# Substitutions in a nanobody against a Bro-N domain-containing protein

The target is a Bro-N domain-containing protein from Bacteroidales.

Target sequence: MFQTFLINGKNKRYAMIKIGNFEIEYDRNAPERVAVKIETDKNGEVWLSKCDIARAYDVFVQSVNAGLKSLAKTGDFDEYTDVRVEHFIYNGKNCSTDLYGLKTIVALGFRMKGLKCEAFRKWAARRLAESFEAKKNTVILCMTGEKRKGLN

Starting nanobody: QVQLQESGGGLVQAGGSLRLSCAASGTIVSKYYNGWYRQAPGKEREFVATIYGRGRTYYADSVKGRFTISRDNAKNTVYLQMNSLKPEDTAVYYCAVIKRDIYTDSPPYYYWGQGTQVTVSS

Predicted structure:
């Protein structure tokens, strides 16, 4: 973590270099109640720095680096299309930071180790399974006999 | 090896327009981050615009709405369209190809052109 410090009790400029947010609420005393909060901007986008991603998953930045490399190796991440570079002025100098989109943030949760990563994967699997149960019933009826639409 | 040649600079009146070109050889511009930077006399080189990925762009606040960066991948060329020019835009403009290693903490590596002078008279 090479940014963000307090001046007069306020976090400084580096906390402002993100779009949306991604948080995993995890309670060691109630791990089954894990909650994932995804806050998008007006365009439905989330863009976070490596440091913010590491913080969200409670991992070291080196784990994020390794996760990105693993995703690139399998074709699930392309540095030249999946990274947004934000430019800003700090102390009179031109600076920049790399931001990563929601698809990459989610994919990283499946490549990294850690308690919050495990909690995220369980949450994601549950939410996906719930989503398909209603649609699966409709599709199964179509596949076992004749097509039916609109059954929920 | 990597060579970047800027062109299209010159003298223009305030409110006028110029288009800068950066022809690249020894590299493929679409594989990397591309940028325009400028340096006025006695000042540090400053960021103007960047283009990366499949055409995502970013601009310095001082040029946003007036300048447009673009790329022609077939010609391996990066452009900077400069409209509504002001005297404070007077500088040598440099094109850059920026190679990054995002899988480590290594800093980015810049390849620079020789620069083209833009002078905006009042």
């Amino acid at each position: 973590m090479f940014q963000t410090f307090l001046i007069n009790g306020k976090n400084k400029r580096y906390a402002m270099i993100k779009i949306g947010n991604f948080e995993i609420e995890y309670d060691r005393n109630a791990p089954e109640r894990v909650a994932v909060k995804i806050e998008t901007d007006k365009n439905g986008e989330v863009w976070l720095s490596k440091c913010d991603i590491a913080r969200a998953y409670d991992v070291f930045v080196q784990s994020v680096n390794a996760g990105l490399k693993s995703l690139a190796k399998t074709g699930d991440f392309d540095e030249y299309t999946d990274v947004r570079v934000e430019h800003f002025i700090y102390n009179g100098k031109n600076c920049s930071t790399d931001l990563y989109g929601l698809k990459t943030i989610v994919a990283l949760g499946f490549r990294m180790k850690g308690l919050k990563c495990e909690a995220f994967r369980k949450w994601a699997a549950r939410r996906l399974a719930e989503s398909f149960e209603a649609k699966k019933n409709t599709v199964i009826l179509c596949m076992t006999g004749e097509k039916r639409k609109g059954l929920n | 090896q990597v060579q970047l040649q800027e062109s299209g600079g010159g003298l223009v009146q305030a409110g006028g327009s110029l288009r800068l070109s950066c022809a690249a050889s020894g590299t493929i511009v679409s594989k990397y981050y591309n940028g325009w930077y400028r340096q006025a006399p006695g000042k540090e080189r400053e960021f103007v615009a960047t283009i990366y990925g499949r055409g995502r762009t970013y601009y310095a606040d001082s040029v946003k709405g007036r300048f447009t960066i673009s790329r022609d991948n077939a010609k391996n060329t990066v452009y900077l369209q400069m409209n509504s020019l002001k005297p404070e835009d007077t500088a040598v403009y440099y094109c850059a190809v920026i190679k990054r290693d995002i899988y480590t903490d290594s800093p980015p590596y810049y390849y620079w052109g020789q620069g083209t002078q833009v002078t905006v008279s009042s």

All structures and binding outcomes here are computed predictions, not laboratory measurements.

## 1. Y to Q at position 103

If you change Y to Q at position 103 of the nanobody, predicted binding goes down. This CDR3 tyrosine rests against target L68, K69, A72 and F77, a largely nonpolar patch that glutamine probably covers less well. The mutant cannot be placed reliably on the target, so its contacts are unknown. The starting design remains the incumbent, the best so far.

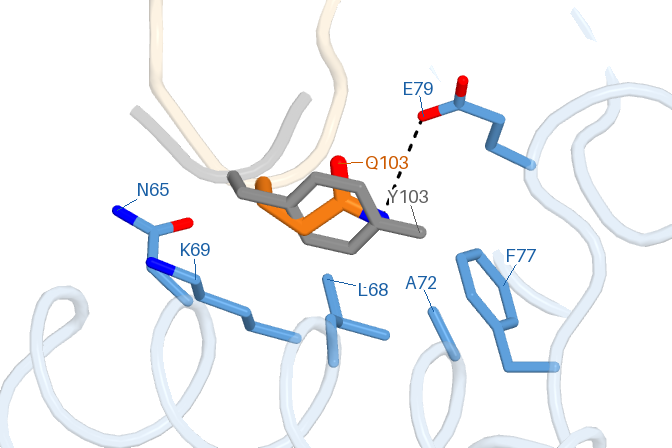
Y (gray) to Q (orange) at position 103, with target L68, K69, A72 and F77 in blue. Dashes in these pictures mark polar contacts in a single prediction; only those that persist from model to model count as bonds in the text.

## 2. G to F at position 53, I to Y at position 102

With G to F at position 53 and I to Y at position 102, the modelled interaction is about as strong as before. In CDR2, F53 lies against target Y80 but loses glycine's backbone hydrogen bond to it. In CDR3, Y102 leaves target F77 and reaches target V83, D98 and Y100, while binder R100 gains a hydrogen bond to target S96. Gains and losses may cancel, and neither substitution is kept.

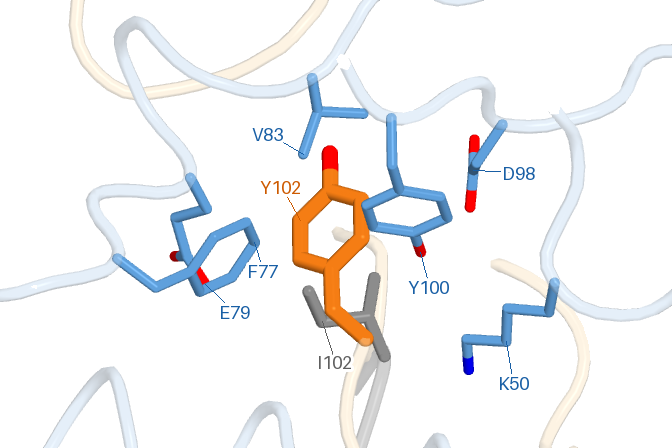
I to Y at position 102, with target F77, V83, D98 and Y100.

## 3. S to M at position 30, I to F at position 102

The sequence containing S to M at position 30 and I to F at position 102 is predicted to bind more tightly. Position 30, in CDR1, has no lasting target contact in either form. F102 retains contact with target K50 and E79 and exchanges target F77 for V83, D98 and Y100. Binder Y103 gains a hydrogen bond to target E79. The ring's broader reach is a plausible cause, though the substitutions are not tested separately. Both enter the incumbent.

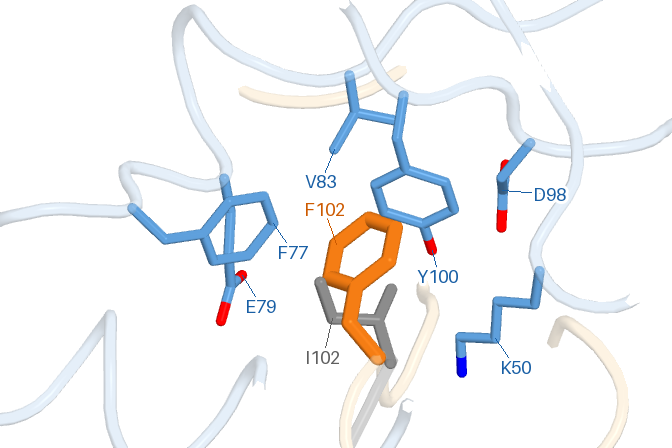
I to F at position 102, with target E79, V83, D98 and Y100.

## 4. Y to G at position 58, D to M at position 105

The binder is altered by Y to G at position 58 and D to M at position 105. Its predicted grip is thereby tightened. Neither residue at CDR2 position 58 steadily engages the target. In CDR3, aspartate's hydrogen bond to target N65 gives way to methionine packing against target V61, a suitable nonpolar partner. Binder F47 gains a backbone hydrogen bond to target N94, and binder Y52 now meets target R84. Either substitution could be responsible, and both are carried forward.

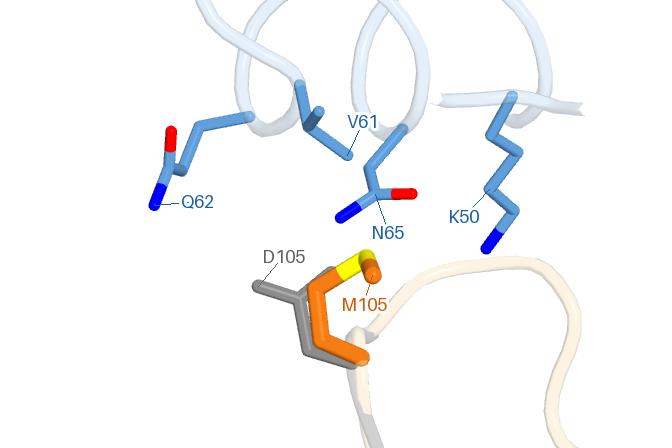
D to M at position 105, with target V61 and N65.

## 5. Y to N at position 33

If you change Y to N at position 33, computed binding goes down. The CDR1 tyrosine leans on target V85, which the shorter asparagine only grazes. Backbone hydrogen bonds from binder F47 and T104 to target N94 and K50 also disappear, suggesting a wider loosening. The incumbent stands.

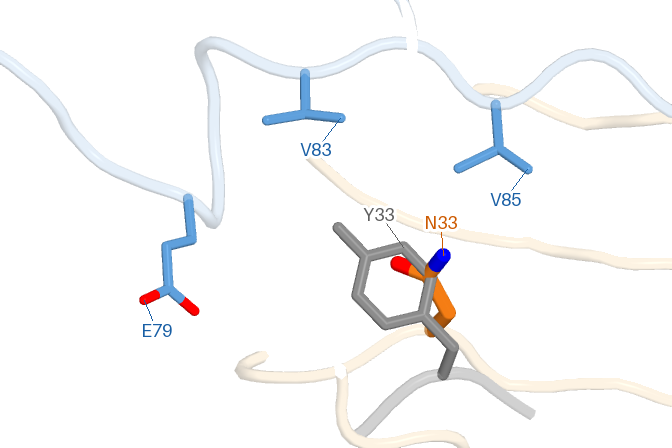
Y to N at position 33, with target E79, V83 and V85.

## 6. Y to F at position 103, P to K at position 107

Due to Y to F at position 103 and P to K at position 107, the predicted interaction is undermined. F103 still covers target L68, K69, A72 and F77, but without a hydroxyl it loses the hydrogen bond to target E79. That loss may matter, although CDR3 position 107 could contribute despite having no stable target contact before or after. Both substitutions are discarded.

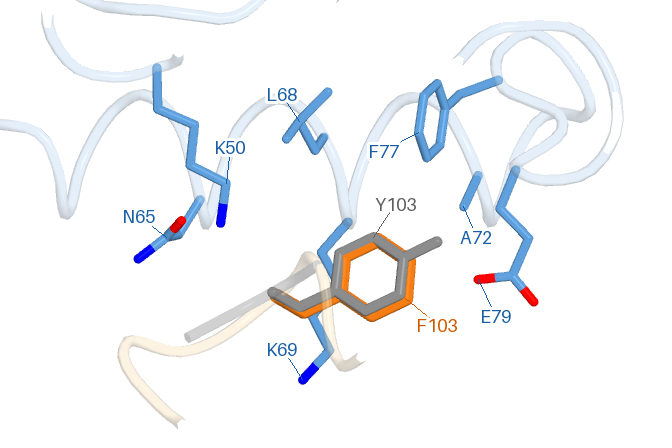
Y to F at position 103, with target L68, K69, A72, F77 and E79.

## 7. R to F at position 56, Y to I at position 103

The sequence containing R to F at position 56 and Y to I at position 103 is expected to bind far more loosely. CDR2 position 56 sits against target R84 either way. I103 gains a backbone hydrogen bond to target K50 but loses target A72 and E79, and binder M105 leaves target V61. Branched isoleucine may be too short to replace the ring, though F56 could share the blame. The incumbent is unchanged.

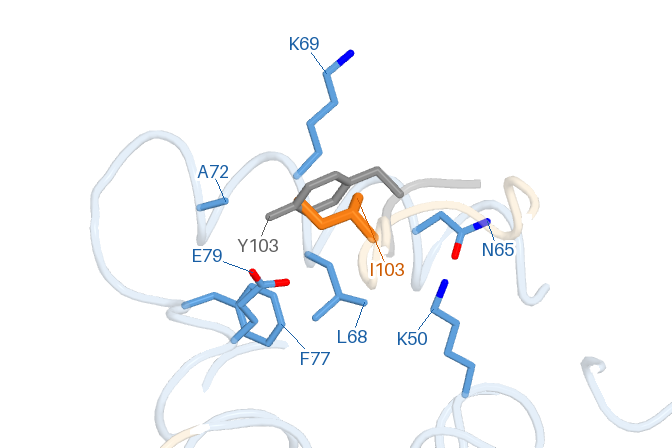
Y to I at position 103, with target K50, A72, F77 and E79.

## 8. G to M at position 53

The binder is altered by G to M at position 53, and its modelled grip is greatly loosened. Methionine touches target Y80 at the cost of the backbone hydrogen bond, and binder Y52 loses target R84. Glycine may allow a loop shape that larger residues hinder. Mutant 2 also loses its bond to target Y80, with its second substitution perhaps compensating. G53 stays.

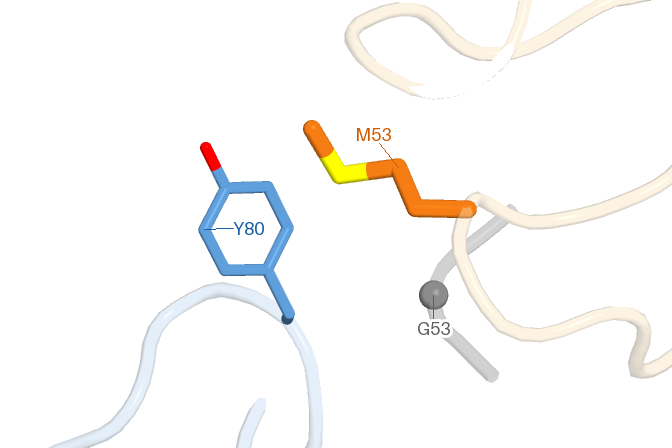
G to M at position 53, with target Y80.

## 9. P to R at position 107

If you change P to R at position 107, predicted binding goes down. Neither residue holds a consistent contact with the target, so contacts do not explain the result. Proline may help by stiffening CDR3, which also cautions against blaming mutant 6 wholly on the missing hydroxyl. P107 is retained.

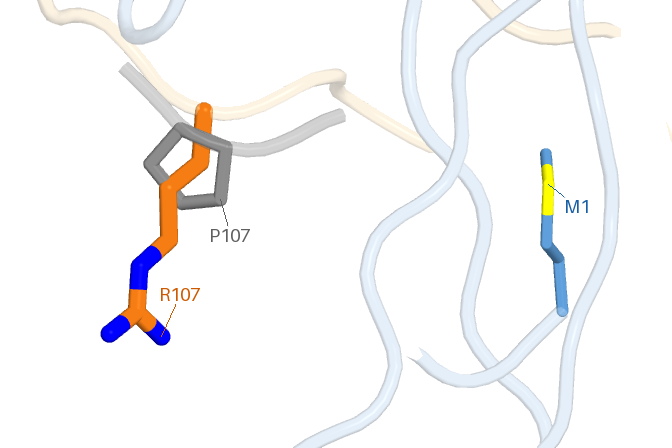
P to R at position 107, with target M1.

## 10. Y to G at position 52, T to D at position 104

Due to Y to G at position 52 and T to D at position 104, the computed interaction is severely undermined. In the incumbent, Y52 of CDR2 lies across target R84 and V85 and hydrogen-bonds to the latter's backbone. T104 of CDR3 makes a backbone hydrogen bond to target K50. The mutant has no dependable modelled arrangement, so the cost of removing the ring or adding the charge cannot be traced. Neither change is kept.

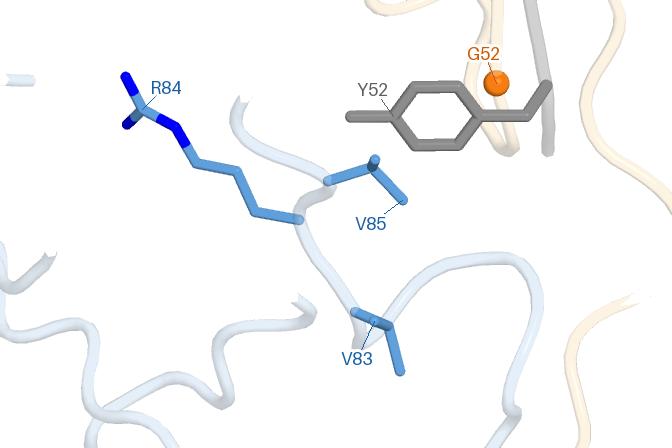
Y to G at position 52, with target V83, R84 and V85.

## 11. Y to L at position 33, Y to R at position 103

The sequence containing Y to L at position 33 and Y to R at position 103 is predicted to bind more loosely. L33 loses target V85, and R103 merely brushes target K69, whose like charge may repel it. The nanobody shifts: its Y37 finds target F2 and H87, while its F47, T50 and Y52 lose contacts. The incumbent stands.

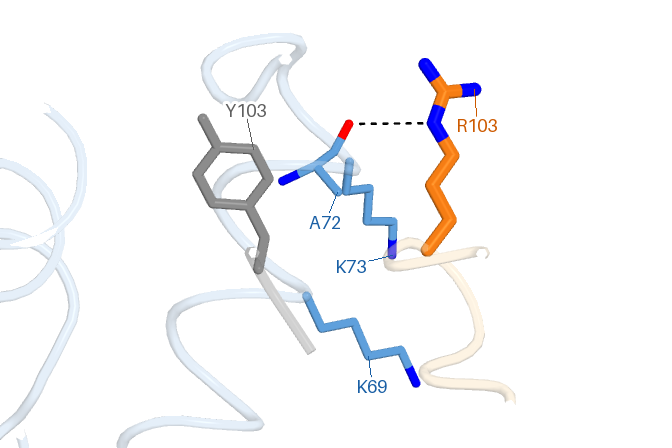
Y to R at position 103, with the old binder overlaid on the new pose beside target K69, A72 and K73.

## 12. Y to W at position 33, P to L at position 107

The binder is altered by Y to W at position 33 and P to L at position 107. Its predicted grip is thereby sharply loosened. W33 spreads over target Y80, V83 and V85, and L107 reaches target L6. However, binder F47 and Y52 lose their hydrogen bonds to target N94 and V85, and binder T50 leaves target H87. The new packing may displace more useful interactions, or the missing proline may matter. The mutant is set aside.

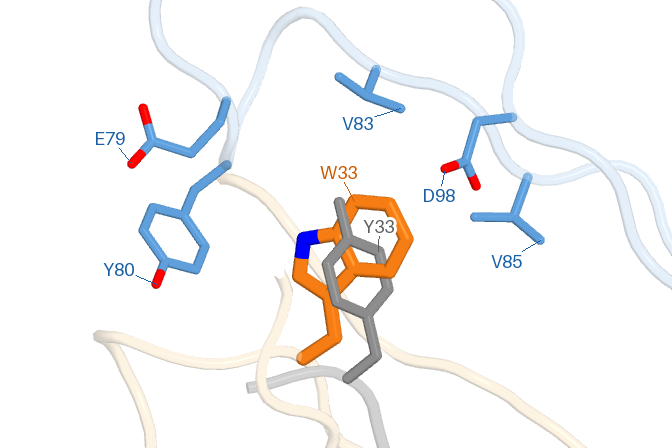
Y to W at position 33, with target Y80, V83 and V85.

## 13. Y to T at position 52

If you change Y to T at position 52, modelled binding drops steeply. Threonine hydrogen-bonds to the backbone of target Y80, but gives up both the packing against target R84 and V85 and the bond to the V85 backbone. This single substitution suggests that tyrosine's reach to that strand matters, consistent with mutant 10. Y52 stays.

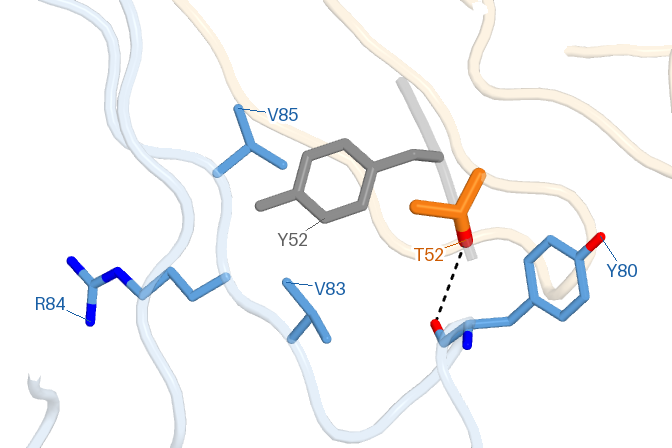
Y to T at position 52, with target Y80, R84 and V85.

## 14. Y to E at position 33

Due to Y to E at position 33, the predicted interaction is reinforced. Packing against target V85 is replaced by a hydrogen bond to target H87. Glutamate probably has both the length and the acceptor group to meet the histidine, a bond that asparagine, leucine and tryptophan do not form here. This mutant becomes the incumbent.

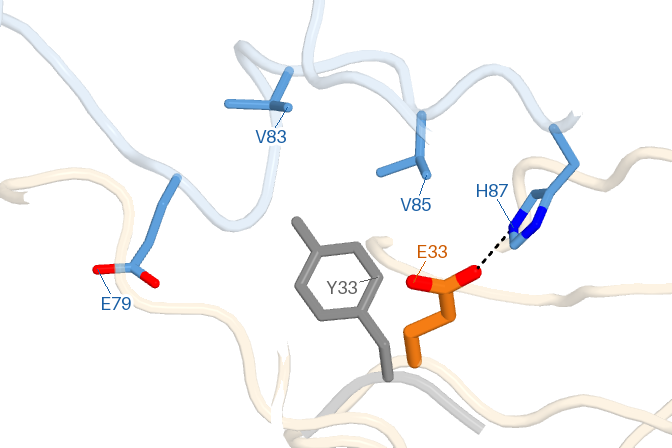
Y to E at position 33, with target V85 and H87.

## 15. R to V at position 100

The sequence containing R to V at position 100 is computed to bind much more loosely. The CDR3 arginine lies along target V85 and hydrogen-bonds to target S96, whereas valine only skims target D98. Valine seems too short for the first contact and lacks a polar tip for the second. The incumbent keeps R100.

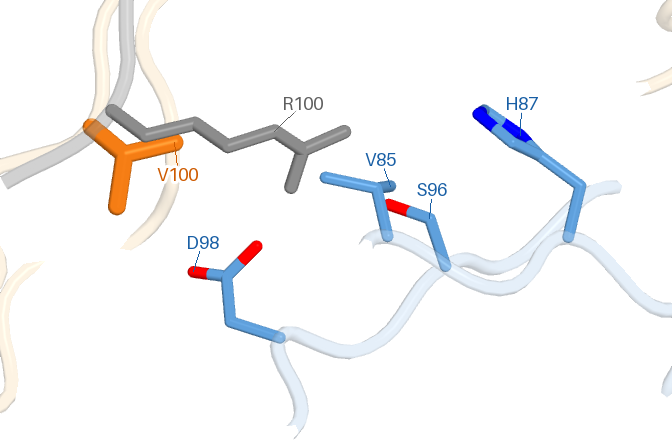
R to V at position 100, with target V85, S96 and D98.

## The final design and what the target favors

The best design is mutant 14, predicted to bind far better than the start. It carries the new residues M30, E33, G58, F102 and M105.

Final nanobody: QVQLQESGGGLVQAGGSLRLSCAASGTIVMKYENGWYRQAPGKEREFVATIYGRGRTGYADSVKGRFTISRDNAKNTVYLQMNSLKPEDTAVYYCAVIKRDFYTMSPPYYYWGQGTQVTVSS

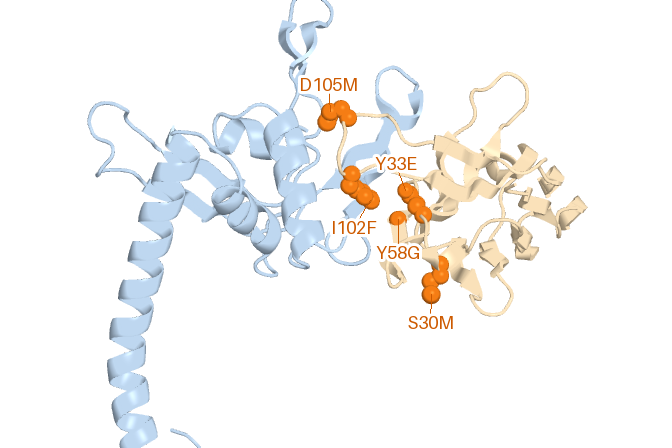
The final complex, with the target pale blue, the binder pale orange and side chains that differ from the start as orange spheres.

Along the target's strands, the predictions favor binder side chains with reach and a polar tip: glutamate at 33 for target H87, tyrosine at 52 for target R84 and V85, and arginine at 100 for target V85 and S96. Binder framework residues F47 and T50 also rest on target H87.

In CDR3, they favor tyrosine at 103, covering target L68, K69, A72 and F77 while bonding to target E79. Phenylalanine at 102 near target V83 and methionine at 105 against target V61 also appear suitable, though each is tested only alongside another substitution.

The predictions argue against shortening binder residues 52 or 100, adding bulk at G53, or replacing P107, and every mutant lacking Y103 fares worse. Extra packing that costs existing hydrogen bonds is often a poor trade in these models.